A leucine near the start of the target chain stood out at this site, with several binder side chains gathered around it and a hydrogen bond reaching its backbone. The target was a DUF721 domain-containing protein from the Bacteroidota/Chlorobiota group, possibly a single domain of it, and the binder was a 119-residue nanobody. Nothing was measured experimentally; all structures and binding effects were computed predictions.

Target sequence: MGRFRSNSPKPLKDALKEFLDNYPHRKRMKRGMILSLWNETVGKRIAEQTENVHFEHGNLVVHVKNPAWRQEIHMKRFSIAKRLNEKVEEKIIKEIVVRS

Starting nanobody: EVQLVESGGGLVQPGGSLTLSCAASGFHFSSSIMAWYRQAPGKKRELVAGIIGNGLAFYMDSVKGRFTISRDNAKNSVYLQMNSLRAEDTAVYYCAALEITDTGSYDYWGQGTLVTVSS

This is the structural model for those sequences.
């Protein structure tokens, strides 16, 4: 089981969840969280190859100059999207699209 | 080791201004959600303001327009600019962080800095 033991439920996690559940711009906030989580989620090597990450119509668009790294990210796109969506506890990313 | 160290608290007159600072270390700051909470005597600790890694901020209704949260990812620091202070803003103010990882989420708390608004 990959479950990590939290030091305890803390008011910040619960307060944020309650706030976001009722916040009219919830998805915009979660898109911003995903952008902030990209580097830590994909790791140093992929992060260093990423020139830009942004949203277009629910797709996370990732710009990478190196063709081999574009293929690497493309092959992992479903896994990366799943991990990012799980971190924000909502399916925000429809697809990851890798461009030059 | 995670550290959150608040500073900038003090005594201020109603209508005055004060800037709180929080220096952070020991976790992935730039991807973490940072927040300020406060606890007045005899009351529950409440969220005042929060800010996500890219600078998008949110506030409780009673401080909107008066308080501004900001962050400097290069300095691992978060700030709370408090303007138009009122007696009801008197509280201990706590810096807090939520670090979200593949294996779980972790809350971190500072020790607090006292703000007293009094004539």
């Amino acid at each position: 089981m990959g479950r990590f033991r939290s030091n305890s439920p803390k008011p910040l996690k619960d307060a944020l969840k309650e706030f976001l559940d009722n916040y009219p711009h919830r998805k915009r906030m979660k898109r911003g969280m995903i952008l902030s989580l990209w580097n830590e989620t994909v790791g140093k090597r992929i992060a260093e190859q990423t020139e830009n990450v942004h949203f277009e119509h629910g797709n996370l668009v990732v710009h990478v100059k190196n063709p081999a790294w574009r293929q690497e990210i493309h092959m992992k796109r479903f896994s990366i999207a799943k991990r990012l969506n799980e971190k924000v506890e909502e399916k925000i990313i429809k697809e990851i699209v890798v461009r030059s | 080791e995670v550290q959150l160290v608040e500073s900038g608290g003090g005594l201020v007159q109603p209508g005055g201004s004060l800037t709180l600072s929080c220096a952070a270390s020991g976790f992935h700051f730039s991807s973490s959600i940072m927040a300020w909470y406060r606890q007045a005597p005899g009351k529950k600790r409440e969220l005042v303001a929060g800010i996500i890694g890219n600078g998008l901020a949110f506030y409780m209704d009673s401080v909107k327009g008066r308080f501004t949260i900001s962050r400097d990812n290069a300095k691992n620091s978060v700030y709370l600019q408090m303007n138009s202070l009122r007696a009801e803003d008197t509280a201990v103010y706590y810096c807090a962080a939520l670090e979200i990882t593949d294996t779980g989420s972790y809350d971190y708390w500072g020790q607090g800095t006292l703000v007293t608004v009094s004539s």

Numbering ran sequentially along each chain, not by an antibody scheme. That leucine, target Leu12, met binder Ala35, Tyr37 and Leu98. Among the nanobody's binding loops, CDR1 reached target Met33, Leu37 and Glu40, CDR2 covered the helical surface around Met29, and CDR3 extended to Arg83 and Lys87. Each variant was made from the parent sequence, the best design at that point, and compared with it.

## Variant 1

With binder Thr101 changed to Asp, predicted binding to the target was worse. This CDR3 position only grazed target Lys87 before and after, so the added negative charge gained no salt bridge. Elsewhere, binder Ile52 lost its packing against target Met29, which may have contributed. The change was dropped.

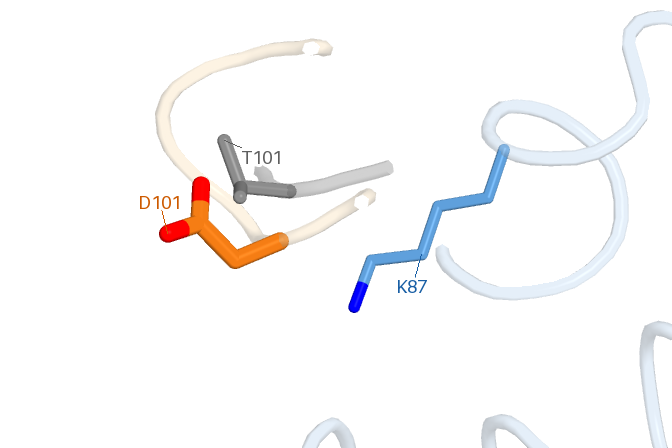
Thr101 to Asp near target Lys87, with the old side chain gray, the new one orange and the target blue. The close-ups each come from a single predicted structure, whose polar contacts are dashed; the description keeps to bonds found in a majority of the models.

## Variant 2

Changing binder Leu56 to Ser, Asp102 to Gln and Asp107 to Gly produced far looser predicted binding than the parent sequence. Leu56 in CDR2 had rested against target Arg28 and Met29. In CDR3, Asp102 had formed salt bridges with target Arg83 and Lys87, while Asp107 had brushed target Pro11, Leu12 and Lys13. The variant could not be placed reliably on the target, and no single change could be blamed.

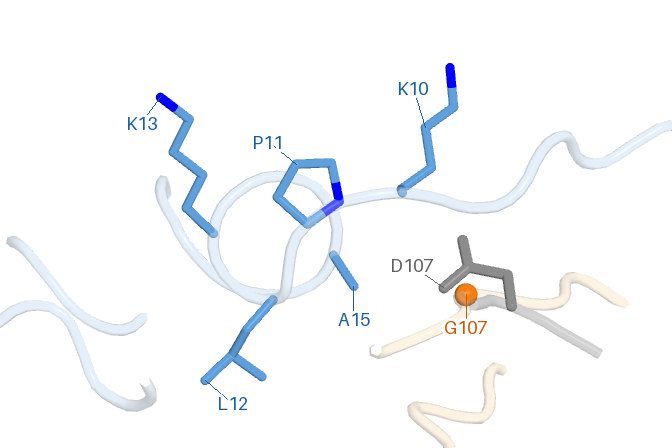
Asp107 to Gly near target Pro11, Leu12 and Lys13.

## Variant 3

After Asp102 was changed to Ala, the binder showed a large loss in predicted affinity. The salt bridges to target Arg83 and Lys87 gave way to a faint contact with Glu40. Packing on target Leu37 also passed from binder Ser31 to Ile100. The acidic side chain probably anchored CDR3 to this basic patch, which a methyl group could not do.

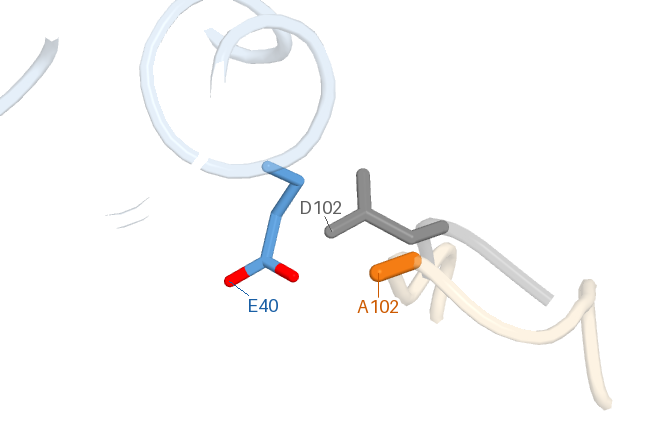
Asp102 to Ala near target Glu40, with the old binder laid onto the new pose.

## Variant 4

Once binder Ser31 was changed to Thr, the modelled interaction was weakened. This CDR1 residue traded its packing on target Leu37 for a hydrogen bond to Glu40. Binder Ile100 picked up Leu37, but binder His28 lost its contact with Glu40. The extra methyl group may have shifted the loop at a cost that the new contacts did not repay.

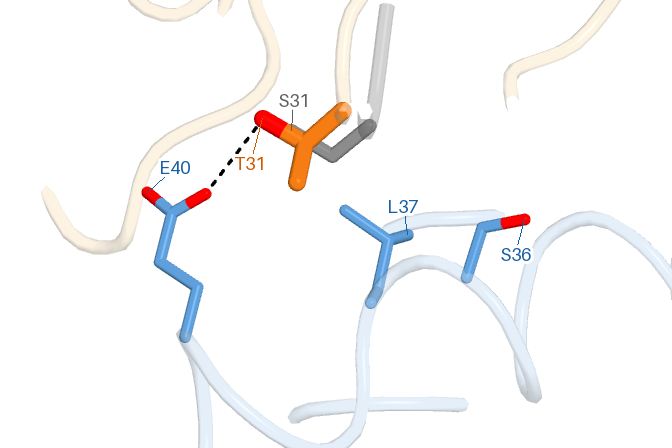
Ser31 to Thr beside target Ser36, Leu37 and Glu40.

## Variant 5

With binder Asp102 changed to Tyr, predicted binding was much worse. A bulky, neutral ring replaced the carboxylate that had paired with target Arg83 and Lys87, and no dependable bound arrangement emerged. Since small Ala and large Tyr both fared badly, the missing charge seemed the likeliest shared cause.

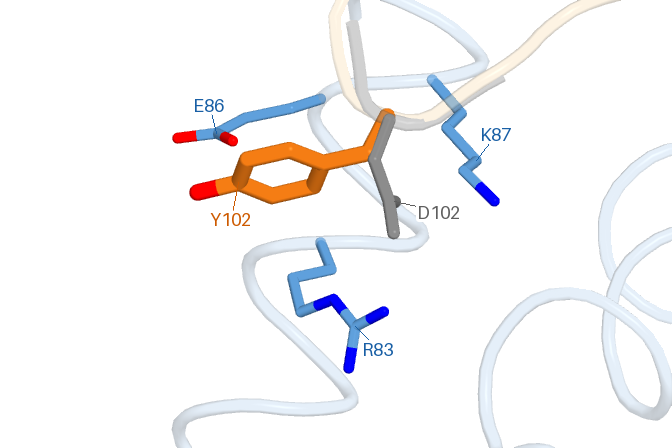
Asp102 to Tyr near target Arg83, Glu86 and Lys87, with the variant laid onto the earlier design's pose.

## Variant 6

Changing binder Ser31 to Asn gave much looser computed binding than the parent sequence. Serine had fitted against target Leu37, whereas the complex with asparagine was too uncertain for contacts to be read. Together with the threonine result, this suggested little room for a larger side chain, even a polar one.

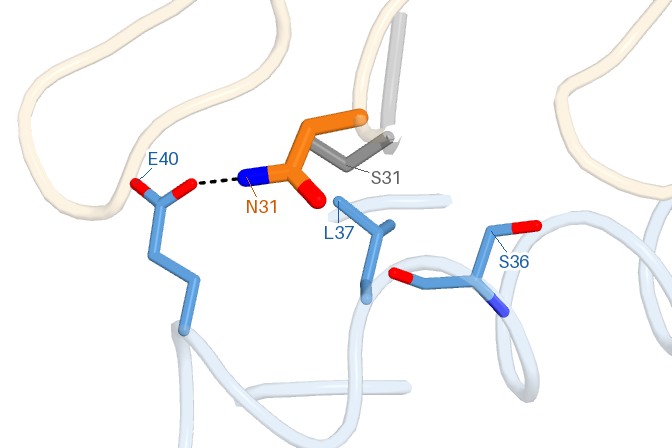
Ser31 to Asn beside target Ser36, Leu37 and Glu40.

## Variant 7

After Ala57 was changed to Arg, the binder lost predicted affinity relative to the parent sequence. The CDR2 alanine had lightly touched target Met29, while arginine found no lasting partner. Binder Asn54 gained packing on target Gly32. These small shifts did not explain the loss.

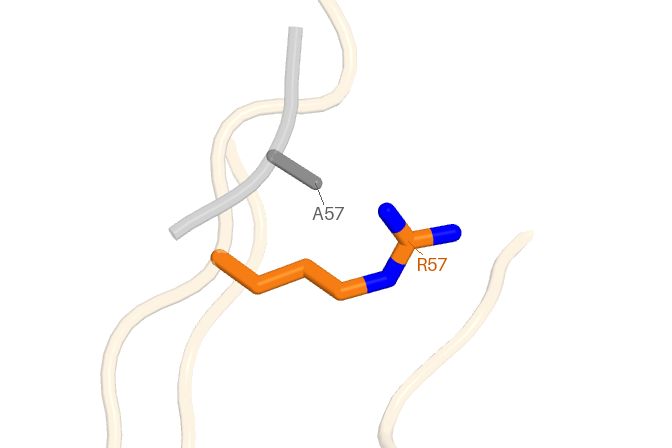
Ala57 to Arg, with no target residue close enough to be drawn.

## Variant 8

Once binder Ser31 was changed to Thr, Glu99 to Gly and Asp107 to Glu, the predicted interaction was severely undermined. Ser31 had lain against target Leu37, Glu99 in CDR3 had made no consistent contact, and Asp107 had skimmed target Pro11 through Lys13. The variant's position on the target was unresolved. Thr31 had already been unfavorable alone, and glycine may have made CDR3 floppier, but the contributions could not be separated.

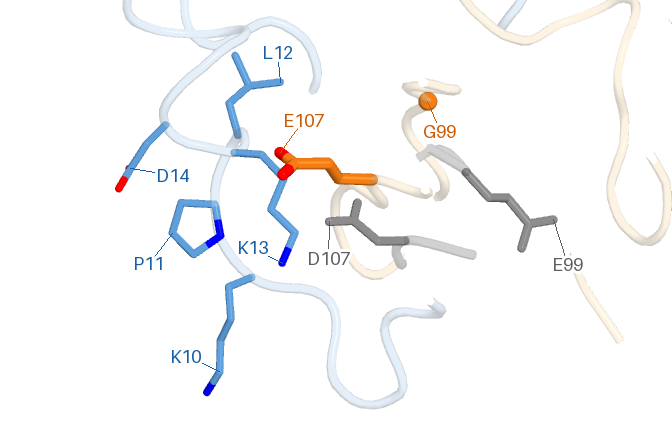
Asp107 to Glu and Glu99 to Gly, with target Lys10 through Asp14.

## Variant 9

With binder Ser31 changed to Thr, Leu56 to Asp and Asp102 to Ala, modelled binding was far worse. The old residues had engaged target Leu37, the Arg28 and Met29 pair, and the basic patch, respectively; the new ones yielded no trustworthy complex. Thr31 and Ala102 had each hurt alone, so the result said little about Asp56. The starting design remained the parent sequence.

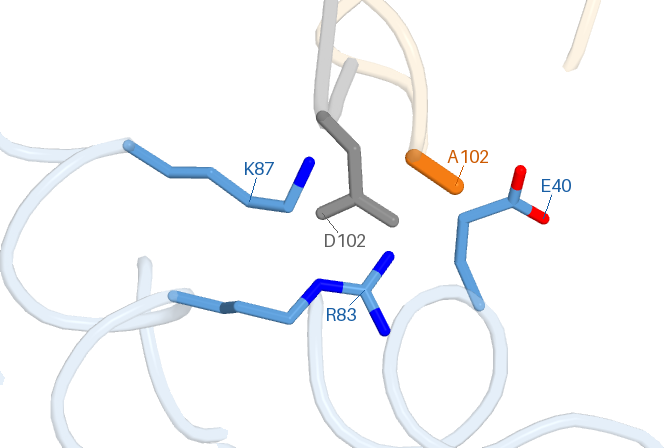
Asp102 to Ala with target Glu40, Arg83 and Lys87.

## Variant 10

Changing binder Asn54 to Thr produced tighter predicted binding than the parent sequence. Both residues at this CDR2 position made a backbone hydrogen bond to target Ser36, so the contacts offered no clear explanation. Threonine's branched side chain might have steadied the loop or fitted the neighboring helix more closely. Thr54 was carried forward in the new parent sequence.

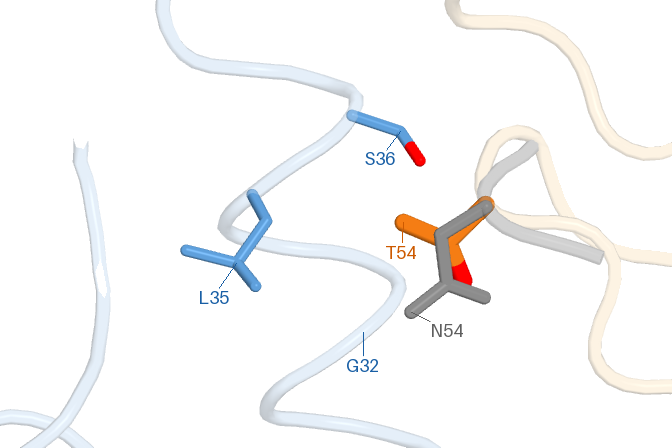
Asn54 to Thr beside target Gly32, Leu35 and Ser36.

## Variant 11

After Leu98 was changed to Gly, Ser105 to Leu and Asp107 to Arg, all in CDR3, the binder showed a steep loss in predicted affinity. Leu98 had packed against target Leu12 and Lys13, and Ser105 had just reached Lys13. In the current parent sequence, Asp107 lay against target Pro11 and Leu12 and hydrogen-bonded to the Leu12 backbone. No reliable binding geometry remained, plausibly because the changes together disrupted the enclosure around Leu12.

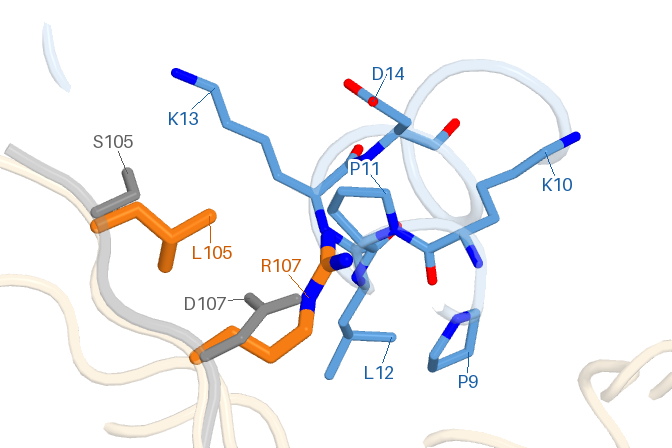
Asp107 to Arg and Ser105 to Leu near target Pro9 through Asp14, with the variant laid onto the earlier design's pose.

## Variant 12

Once binder Ile100 was changed to Val, the computed interaction was weakened. This CDR3 position still packed on target Lys87, whose long hydrocarbon stem can support a nonpolar neighbor. Valine is one carbon smaller and perhaps filled the space less well, although the contacts showed no difference.

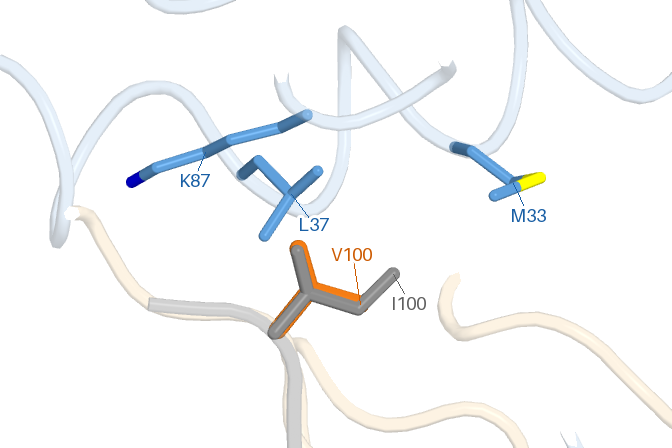
Ile100 to Val among target Met33, Leu37 and Lys87.

## Variant 13

With binder Leu98 changed to Asp, predicted binding was far worse. Leucine had pressed against target Leu12 and Lys13, and the aspartate variant had no well-defined placement. Although the nearby lysine offered an opposite charge, losing hydrophobic surface and burying a carboxylate beside Leu12 probably outweighed any attraction.

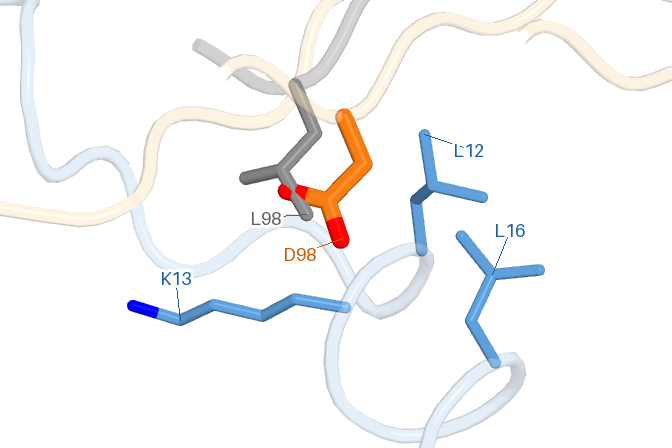
Leu98 to Asp beside target Leu12, Lys13 and Leu16.

## Variant 14

Changing binder Ile52 to Ala gave far looser modelled binding than the parent sequence. This CDR2 isoleucine had nestled against target Met29, Gly32 and Met33, where glycine's lack of a side chain leaves room on the helix. Alanine was presumably too short to fill that space, and no convincing complex was obtained.

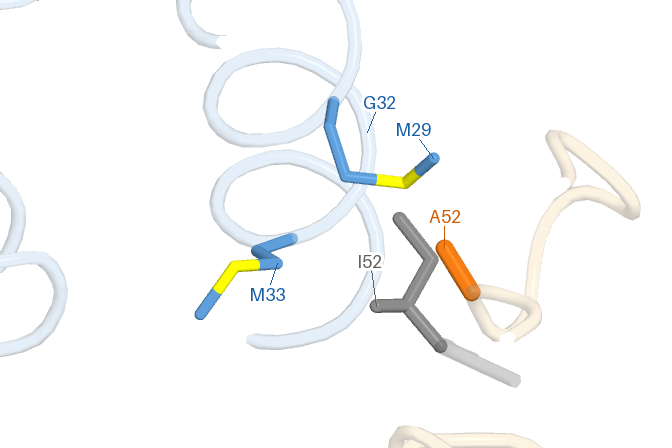
Ile52 to Ala facing target Met29, Gly32 and Met33.

## Variant 15

After Ile52 was changed to Met, the binder showed a large drop in predicted affinity. The fit against target Met29, Gly32 and Met33 gave way to an uncertain arrangement. Methionine is hydrophobic too, but longer, unbranched and more flexible. Alongside the alanine result, this implied that the site depended on isoleucine's shape.

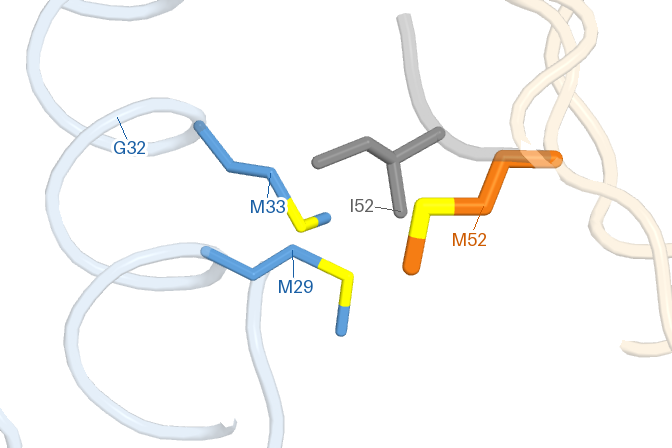
Ile52 to Met facing target Met29, Gly32 and Met33.

## Variant 16

Once binder Leu56 was changed to Val, Ile100 to Arg and Asp102 to Arg, the predicted interaction was greatly weakened. Leu56 had contacted target Arg28 and Met29, Ile100 had leaned on Lys87, and Asp102 had paired with Arg83 and Lys87. New contacts could not be assigned with confidence. Repulsion between the added arginines and the basic patch was a plausible cause, though none of these changes was tested alone.

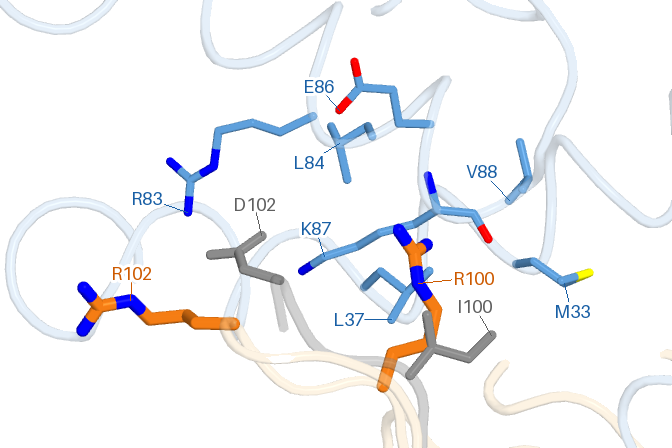
Ile100 to Arg and Asp102 to Arg near target Leu37, Arg83 and Lys87, with the variant laid onto the earlier design's pose.

## Variant 17

With binder Leu56 changed to Asp, Ala97 to Ser and Ile100 to Leu, predicted binding was better. Leu100 kept the packing on target Lys87 and also reached Leu37. Asp56 stayed against target Met29 but lost the contact with Arg28, forming no salt bridge despite its charge. Position 97 in CDR3 remained at the fringe of target Leu12. Leucine's added hydrophobic contact may have helped, but the gain belonged to the set, and all three changes entered the parent sequence.

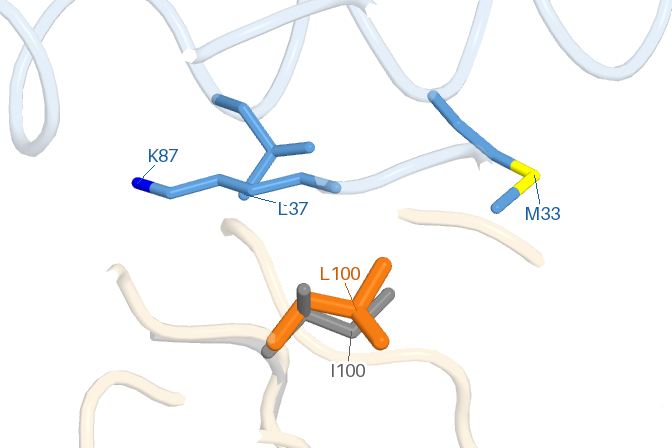
Ile100 to Leu among target Met33, Leu37 and Lys87.

## Variant 18

Changing binder Ser31 to Arg, Leu100 to Tyr and Thr101 to Asn produced much looser predicted binding than the parent sequence. Ser31 had packed on target Leu37 and hydrogen-bonded to Glu40, Leu100 had spanned Leu37 and Lys87, and Thr101 had grazed Lys87. The variant settled into no credible bound position. Two bulkier side chains may have crowded Leu37, although the individual effects were unknown.

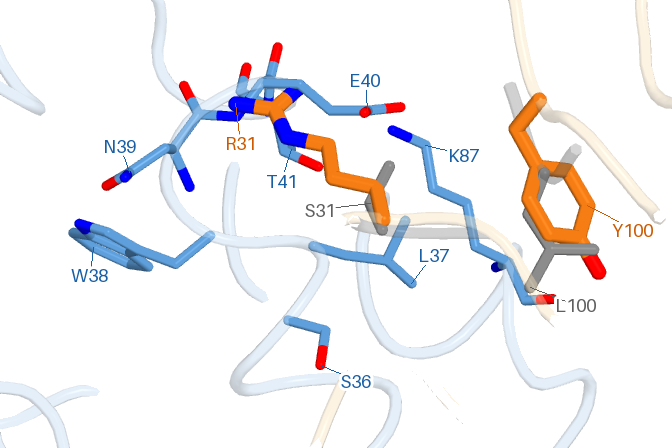
Leu100 to Tyr and Ser31 to Arg near target Leu37, Glu40 and Lys87, with the variant laid onto the earlier design's pose.

## The resulting design

Variant 17 was the best overall, with far better predicted binding than the start and a confidently modelled interface. It carried Asn54 to Thr, Leu56 to Asp, Ala97 to Ser and Ile100 to Leu.

Final nanobody: EVQLVESGGGLVQPGGSLTLSCAASGFHFSSSIMAWYRQAPGKKRELVAGIIGTGDAFYMDSVKGRFTISRDNAKNSVYLQMNSLRAEDTAVYYCASLELTDTGSYDYWGQGTLVTVSS

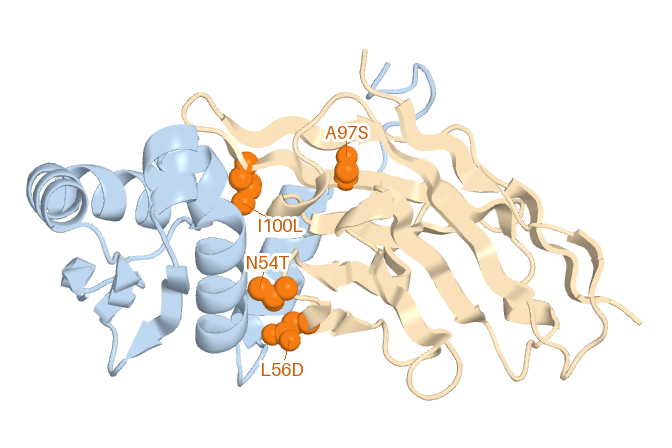
The whole final complex, with the target pale blue, the binder pale orange and the side chains that differ from the start as orange spheres.

## What the predictions favored

The predictions favored closely fitted hydrophobic side chains together with a well-placed acid. The clearest preferences in the binder were branched Ile52 against target Met29, Gly32 and Met33, nonpolar Leu98 against target Leu12 and Lys13, and negatively charged Asp102 at target Arg83 and Lys87. Small Ser31 suited the space beside target Leu37 and Glu40, and Thr54, finally packed on target Gly32, was preferred to Asn. At binder position 100, Ile did better than Val, and Leu was part of the best combination, as were Asp56 and Ser97.

Other binder residues supported the final interface without being tested individually. Ala35, Tyr37 and Asp107 surrounded target Leu12, framework Arg45 and Trp109 met target Pro9, Phe58 covered target Leu16 and Phe19, and His28 rested on target Glu40.

The predictions argued against removing the binder's charge at 102, putting an acid at 98 or 101, enlarging 31, shortening or lengthening 52, and placing Arg at 57. An opposite charge nearby on the target was not enough to make a new charged residue favorable.